The target was a putative CobE protein from Alphaproteobacteria.

Target sequence: MIAIGLGCRKTCPCDDIVLLVHACLRDAALTSAPAGLFTIDEKREETGLIEAAAKLGLPLAFLDRATLAKAAPRAKTRSERVQSLFNLPSIAETAALAGAGEDSHLLLPRIARGFATCAIAESLS

Starting nanobody, numbered sequentially along the chain: QLQLVESGGGLVQAGGSMRLSCAASRNIINVAMGWHRQAPGKQRELVAKISDIFIHYADSVKGRFTISRDNTKNTVYLQMNSLKVEDTAVYYCAAFNWITFEPYWGQGTQVTVSS

Every structure and outcome below reflects a computed view of the interface, and none was measured in a laboratory.

## Mutant 1: Ala32Ser

With Ala32Ser in CDR1, predicted affinity for the target stayed about the same. Serine rested against the target's Ala29, as alanine had, but the nanobody shifted. Binder Ser51 left Asp27 for Ala29 and a hydrogen bond to the backbone of target Arg26, and binder Asp52 also reached that arginine. Meanwhile, the binder's Phe96 and Phe101 lost touch with target Ala29 and Leu30, respectively. Gains and losses may have cancelled, and the starting design remained the template, the best design so far on which each swap was made.

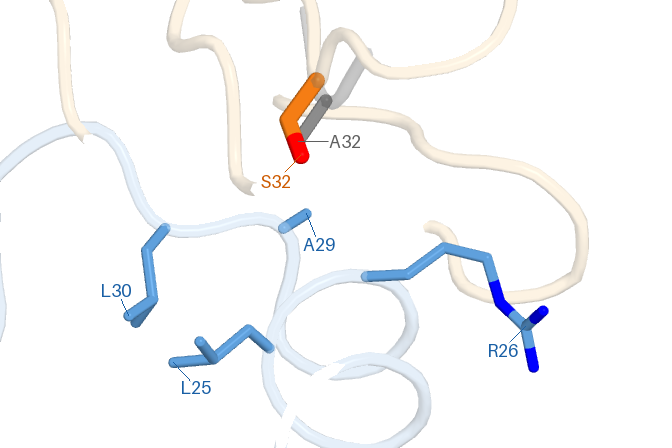
Ala32Ser near target Leu25, Arg26, Ala29 and Leu30, with the old binder laid onto the new pose, the old side chain gray, the new one orange and target residues blue. In every panel, a dashed line is a polar contact in that particular model; a bond that most other predictions lack is treated as absent in the text.

## Mutant 2: Trp98Tyr

When Trp98Tyr was introduced, the modelled complex was weaker. This CDR3 tryptophan had lain against His22, Leu25 and Arg26 on a target helix. The mutant could not be placed reliably, so its contacts were unknown. Aromatic character alone was apparently insufficient, perhaps because tyrosine covers less surface than the fused rings of tryptophan.

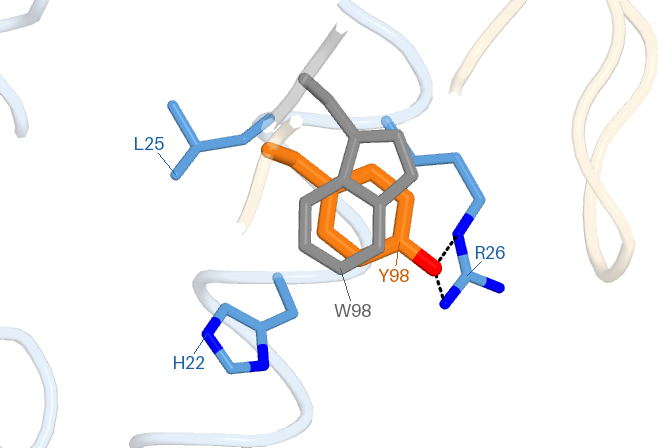
Trp98Tyr beside target His22, Leu25 and Arg26.

## Mutant 3: Phe101Leu

For Phe101Leu, the prediction was better binding. In CDR3, phenylalanine had contacted the target loop at Leu30, Ser32, Ala33 and Pro34. The pose shifted, and leucine settled among the target's Leu25, Leu56 and Leu58, an aliphatic patch that plausibly suited a branched side chain better than a flat ring.

Elsewhere, framework His36 gained a hydrogen bond to target Thr31, and binder Phe96 exchanged target Ala29 for Leu30, while binder Ser51 and Ile53 drew away from target Asp27. The benefit may therefore have come from the whole rearrangement. This mutant became the template.

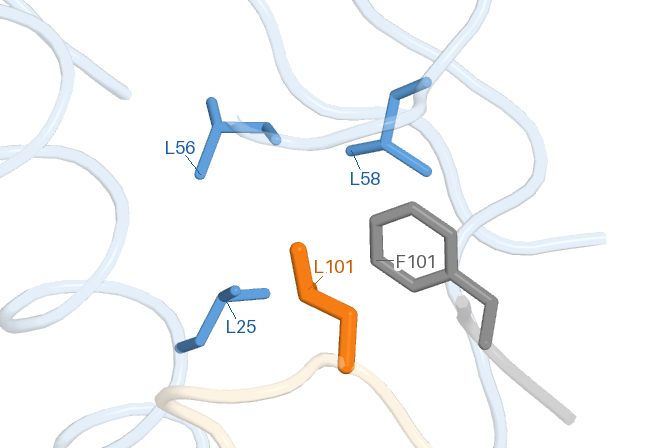
Phe101Leu with target Leu25, Leu56 and Leu58, the old binder superimposed on the new pose.

## Mutant 4: Ile99Arg

With Ile99Arg, affinity was expected to fall sharply. Ile99 in CDR3 had leaned on the target's His22 and hydrogen-bonded to it through its own backbone. No dependable arrangement emerged for the mutant. Arginine has the same backbone groups, so the likelier cause was the exchange of a compact hydrophobic side chain for a long, charged one.

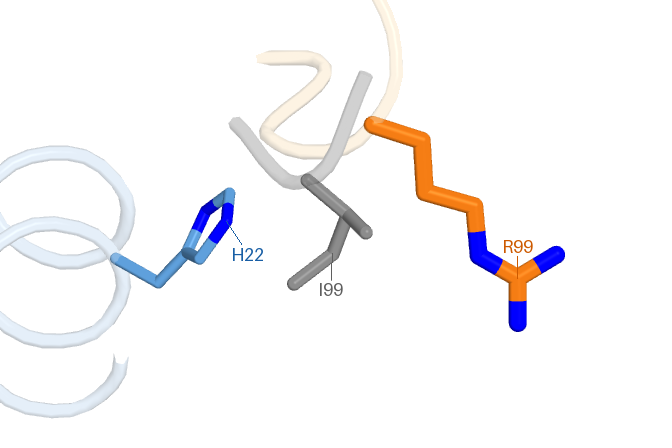
Ile99Arg next to target His22.

## Mutant 5: Ala94Val

Introducing Ala94Val weakened the predicted complex. Alanine, at the base of CDR3, had only grazed the target's Thr31. Valine made fuller contact there, but binder Leu101 lost its contact with target Leu25. The added bulk may have propped the surfaces apart, filling one small space at the expense of more valuable hydrophobic packing.

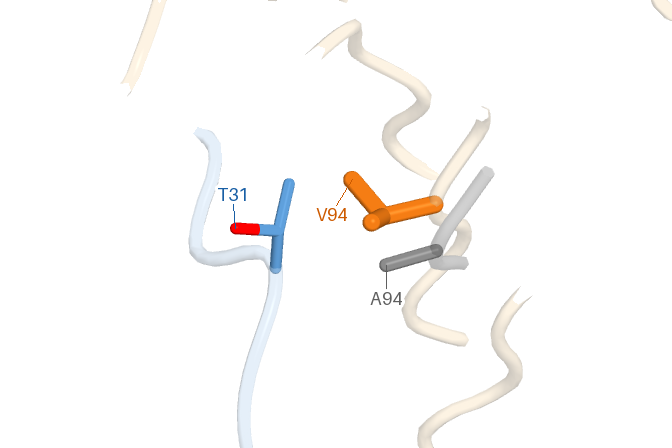
Ala94Val facing target Thr31.

## Mutant 6: Phe96Val

Phe96Val was computed to bind far worse. In the template, this CDR3 ring spread across the target loop from Leu30 to Pro34. Valine is also hydrophobic, but was probably too short to span that stretch. The mutant's placement was too uncertain to show what remained of the contact.

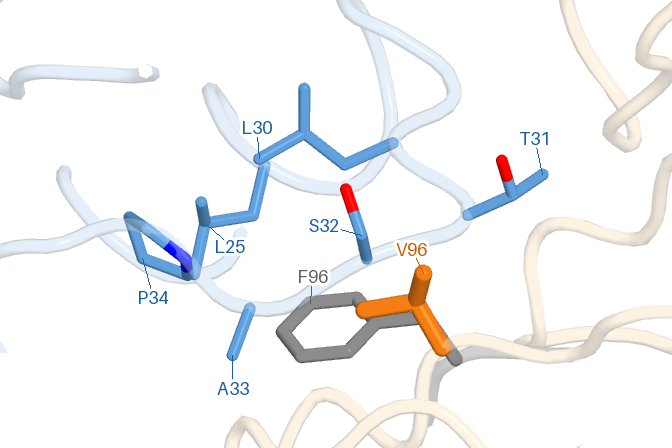
Phe96Val with target Leu25 and Leu30 through Pro34, the mutant laid onto the template's pose.

## Mutant 7: Ala32Tyr

With Ala32Tyr, predicted affinity dropped steeply. The alanine methyl group had sat directly against the target's Ala29, and the tyrosine mutant had no convincing binding mode. Contact between such short side chains implies a close approach of the backbones, which probably left no room for a phenol ring.

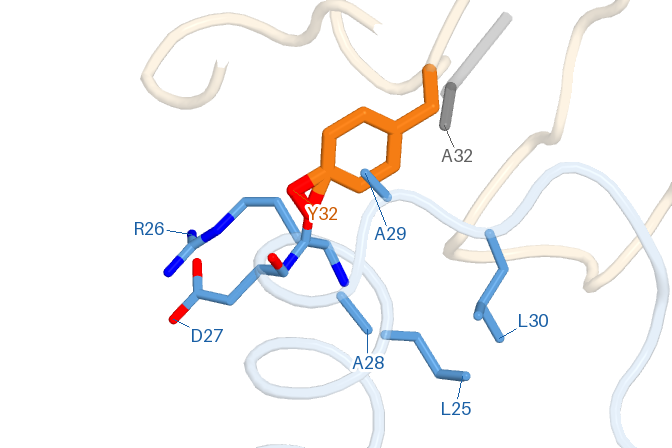
Ala32Tyr alongside the target segment from Leu25 to Leu30.

## Mutant 8: Leu101Lys

When Leu101Lys was introduced, the modelled complex was much weaker. Leucine had nestled among target Leu25, Leu56 and Leu58, whereas lysine gave no trustworthy pose. Burying its charge in that patch would have meant shedding water with no polar side chain to compensate, a likely reason for the loss.

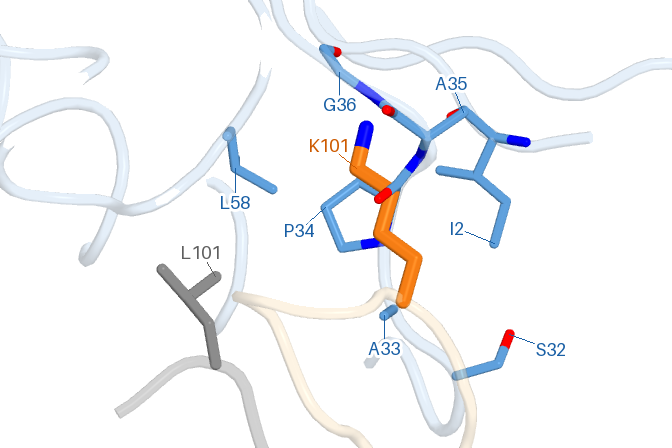
Leu101Lys overlaid on the template's pose, with target Ile2, Ser32 through Gly36, and Leu58.

## Mutant 9: Ile99Thr

For Ile99Thr, the prediction was far worse binding. Threonine kept the branching of the isoleucine that had met target His22, but was smaller and more polar, and the interface could no longer be modelled with confidence. Together with the arginine mutant, this suggested that position 99 needed nonpolar surface as well as its backbone hydrogen bond.

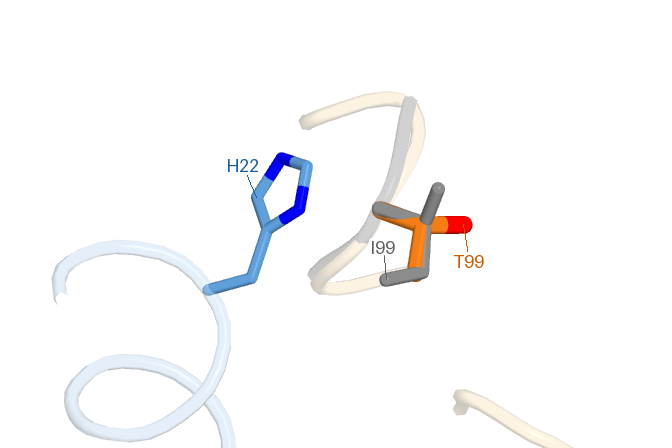
Ile99Thr beside target His22.

## Mutant 10: Trp98Lys

With Trp98Lys, affinity was expected to decrease greatly. In this template the indole rested on the target's Leu25 and Arg26; with lysine, the nanobody found no well-defined position. The swap removed a broad packing face and would have brought a positive charge near the arginine, and either effect could have contributed.

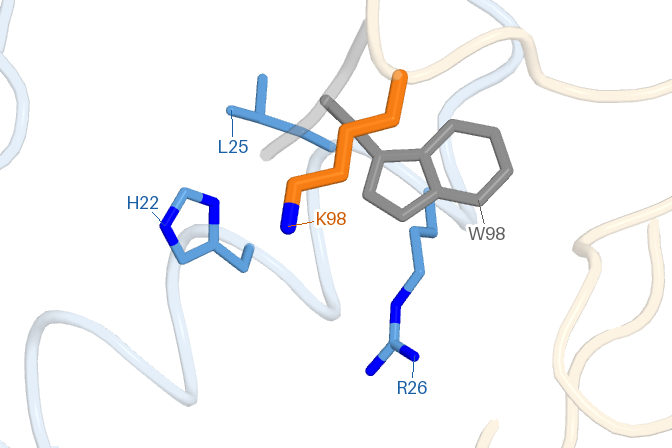
Trp98Lys near target His22, Leu25 and Arg26.

## Mutant 11: Ser51Tyr

Introducing Ser51Tyr made the predicted complex far weaker. This CDR2 serine had only brushed the target's Arg26 and Ala29, and the mutant yielded no reliable contacts to compare. Light contact need not mean spare room, and the tyrosine ring may simply have been too large to fit there.

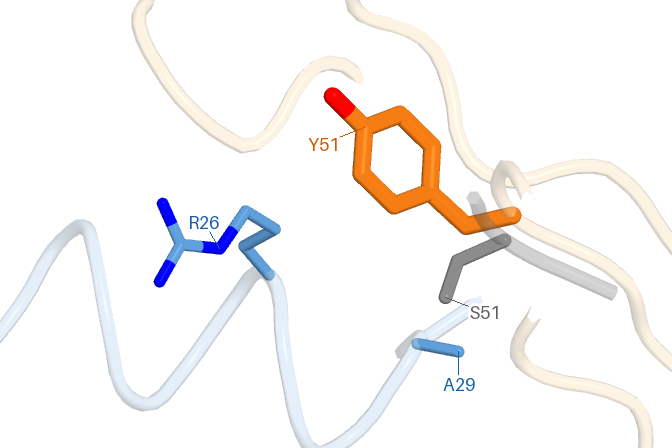
Ser51Tyr with target Arg26 and Ala29.

## Mutant 12: Ala32Ser

Ala32Ser, now made on the template carrying Leu101, was computed to bind far better. Serine again preserved the contact with target Ala29. Binder Ser51 closed onto target Arg26 and binder Trp98 onto target His22, while binder Lys49 let go of target Thr31.

Closer seating against the helix may have helped, although these modest changes did not fully explain so large a gain. The same swap had been neutral in the starting design, so its value depended on the residue at position 101, perhaps through the altered pose. The double mutant became the template.

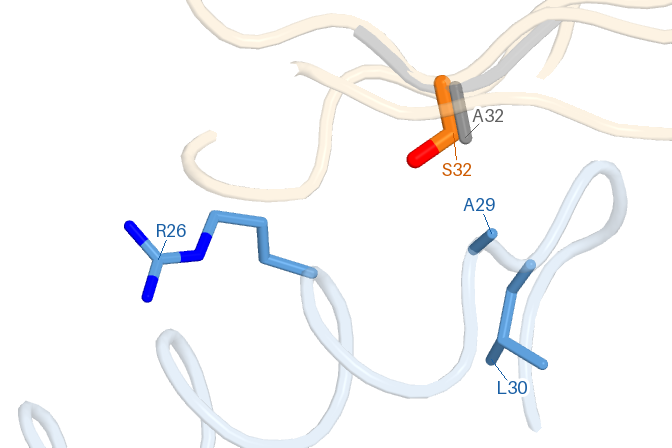
Ala32Ser near target Arg26, Ala29 and Leu30.

## Mutant 13: Phe54Asn

With Phe54Asn, predicted affinity increased. The CDR2 phenylalanine had lain against the target's Asp27, whereas asparagine formed a hydrogen bond to that residue's backbone. Neighbouring Ile53 gained contact with target Arg26 and Asp27, although binder Ser51 no longer packed against the arginine. A small amide probably suited this charged part of the helix better than a nonpolar ring. The swap joined Ala32Ser and Phe101Leu in the template.

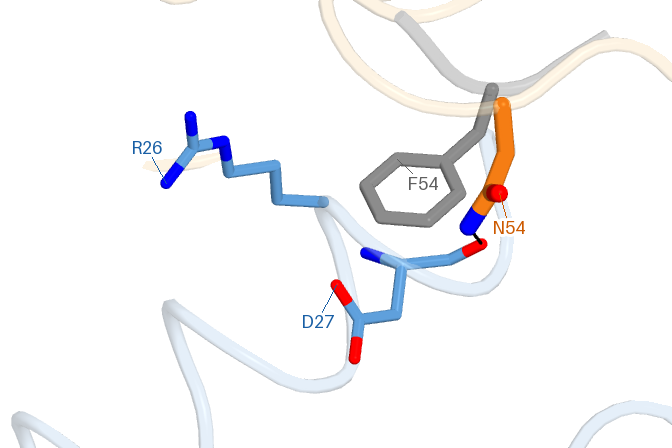
Phe54Asn beside target Arg26 and Asp27.

## Mutant 14: Pro103Ile

When Pro103Ile was introduced, the modelled complex was weaker. Proline, late in CDR3, had touched the target's Ala33. Isoleucine met target Thr31 and Ser32 instead, and binder Phe96 lost its own contact with that serine. The rigid proline ring may have helped hold CDR3 in a shape that matched the target loop.

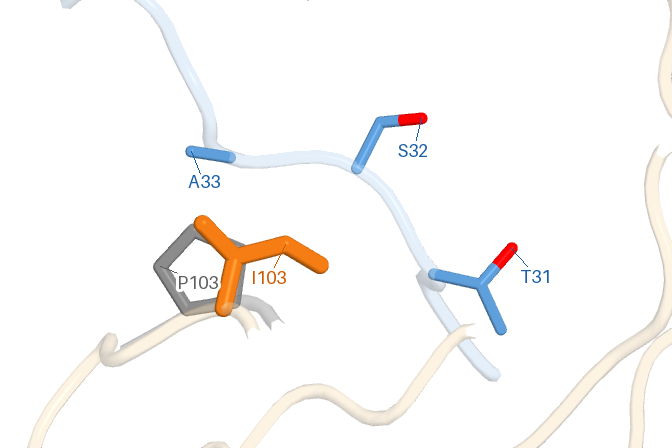
Pro103Ile with target Thr31, Ser32 and Ala33.

## Mutant 15: Trp98Met

For Trp98Met, the prediction was much poorer binding. Methionine retained the target's Leu25 and Arg26 but did not reach His22, and binder Leu101 parted from target Leu25. New hydrogen bonds, from binder Asn30 to target Arg26 and from binder Ser32 to the backbone of target Leu30, did not compensate. A flexible hydrophobic chain seemed a poor substitute for the broad, rigid indole.

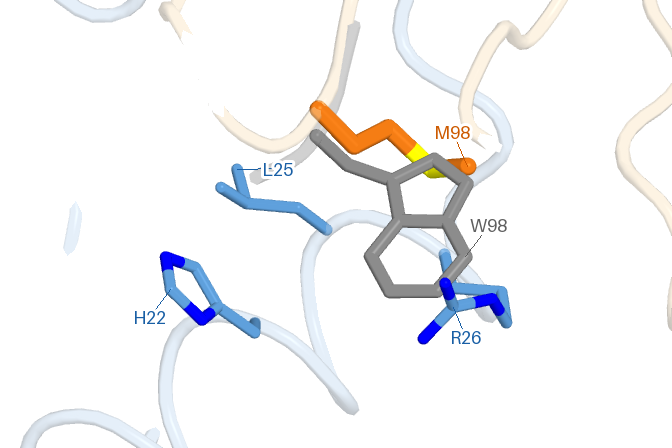
Trp98Met alongside target His22, Leu25 and Arg26.

## Mutant 16: Trp98Arg

With Trp98Arg, computed affinity fell sharply. Like methionine, arginine contacted target Leu25 and Arg26 while missing His22, and binder Leu101 again lost target Leu25. The swap also set a positive charge close to that of Arg26. Repulsion probably added to the cost, but neutral replacements had suffered too, which pointed to loss of the indole's shape as the common cause.

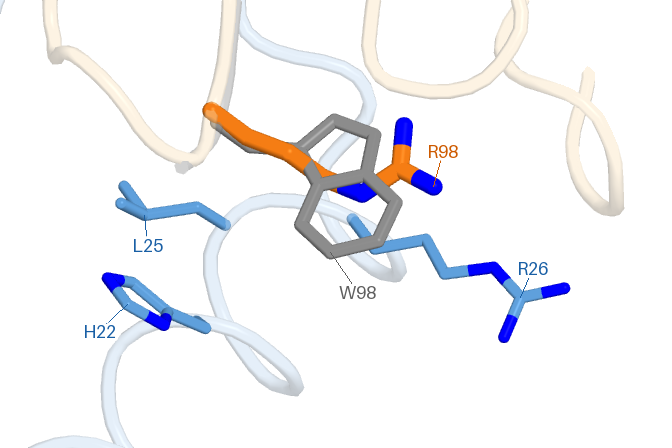
Trp98Arg facing target His22, Leu25 and Arg26.

## Mutant 17: Lys49Trp

Introducing Lys49Trp loosened the predicted complex. The CDR2 lysine had hydrogen-bonded to the backbone of target Ala28 and rested against Ala29. Tryptophan bonded instead to the backbone of target Arg26 and lay on Asp27 and Ala29, and the nanobody shifted.

Some contacts formed, including a hydrogen bond from binder Ser32 to the Arg26 backbone. However, that serine left target Ala29, and binder His36 and Ser51 lost their hydrogen bonds to target Thr31 and Arg26. Accommodating the ring appeared to cost more than it returned.

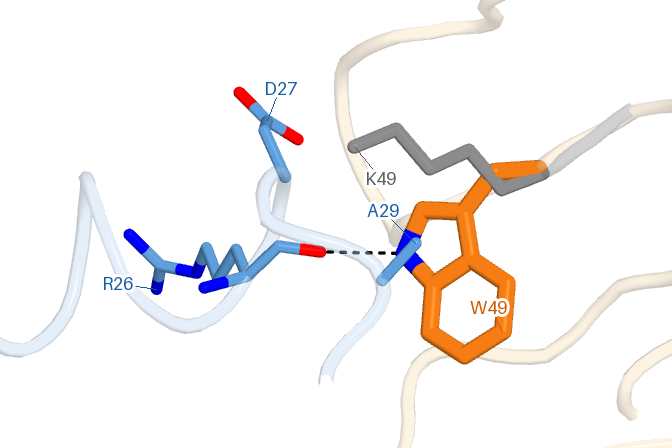
Lys49Trp with target Arg26, Asp27 and Ala29, the old binder superimposed on the new pose.

## Mutant 18: Pro103Asp

Pro103Asp was computed to bind worse. Where proline had packed against the target's Ala33, aspartate hydrogen-bonded to that residue's backbone and touched target Ser32. Binder Leu101, however, slipped away from target Leu25. Since both a hydrophobic and a charged replacement had fallen short, proline's constraint on the backbone remained a plausible explanation.

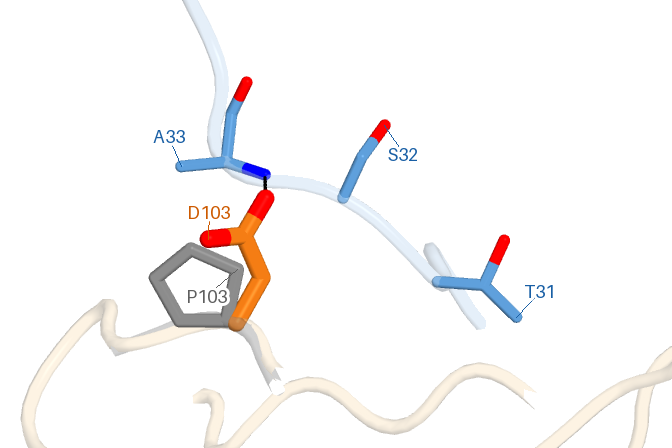
Pro103Asp near target Thr31, Ser32 and Ala33.

## Mutant 19: Ala94Tyr

With Ala94Tyr, affinity was expected to drop markedly. Alanine had scarcely reached target Thr31, whereas tyrosine pressed on both Thr31 and Ala29 and hydrogen-bonded to the Ala29 backbone. Binder Ser32 and Asn54 also gained hydrogen bonds, but binder His36 lost its bond to Thr31, and binder Ser51 lost both its bond to the target's Arg26 backbone and its contact with Ala29. As with valine, extra bulk here seemed to displace better interactions, and the template was kept.

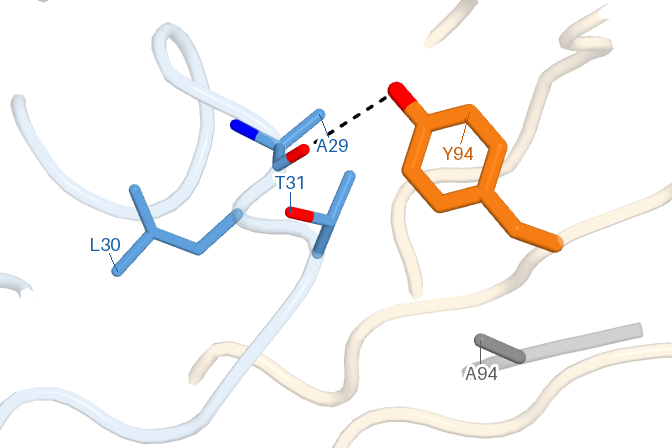
Ala94Tyr beside target Ala29, Leu30 and Thr31.

## The resulting design

The best design of the series was Ala32Ser/Phe54Asn/Phe101Leu. It was predicted to bind far better than the starting nanobody, and its interface was modelled with confidence.

Final sequence: QLQLVESGGGLVQAGGSMRLSCAASRNIINVSMGWHRQAPGKQRELVAKISDINIHYADSVKGRFTISRDNTKNTVYLQMNSLKVEDTAVYYCAAFNWITLEPYWGQGTQVTVSS

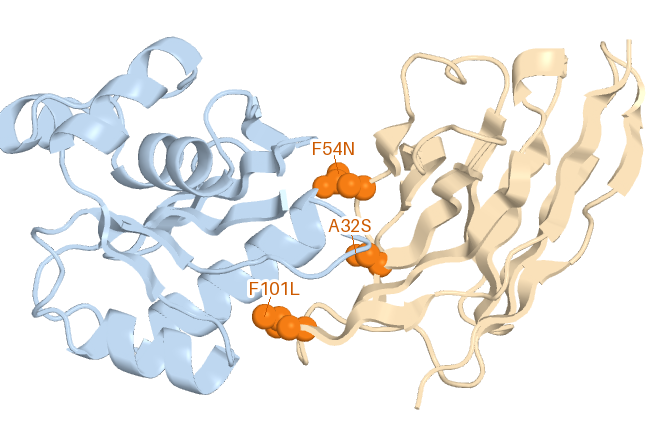
The whole final complex, with the target pale blue, the binder pale orange and the Ala32Ser/Phe54Asn/Phe101Leu side chains as orange spheres.

## What the predictions favored

The predictions favored a hydrophobic CDR3 of closely matched shape. Binder Trp98 covered His22, Leu25 and Arg26 on the target helix, with Ile99 adding nonpolar contact and a backbone hydrogen bond at His22. Binder Phe96 spanned target Leu25 and the loop from Leu30 to Pro34, and binder Pro103 met Ala33. Position 101 did best with leucine, set among the target's Leu25, Leu56 and Leu58.

Around this core, mostly polar side chains were preferred. Binder Lys49, Ser51 and Asn54 hydrogen-bonded to the target backbone at Ala28, Arg26 and Asp27, respectively. Binder Asp52 formed a salt bridge with target Arg26, and framework His36 bonded to target Thr31, although neither was tested by a swap. Where the chains approached closely, small residues fared best: alanine at binder position 94 and, once Leu101 was present, serine at 32.

The changes to avoid were added bulk at binder positions 32, 49, 51 and 94, smaller side chains at 96 and 98, a polar one at 99, positive charge at 98, 99 or 101, and loss of the proline at 103. In these models, new hydrogen bonds did not make up for disturbing the hydrophobic packing around the target's Leu25.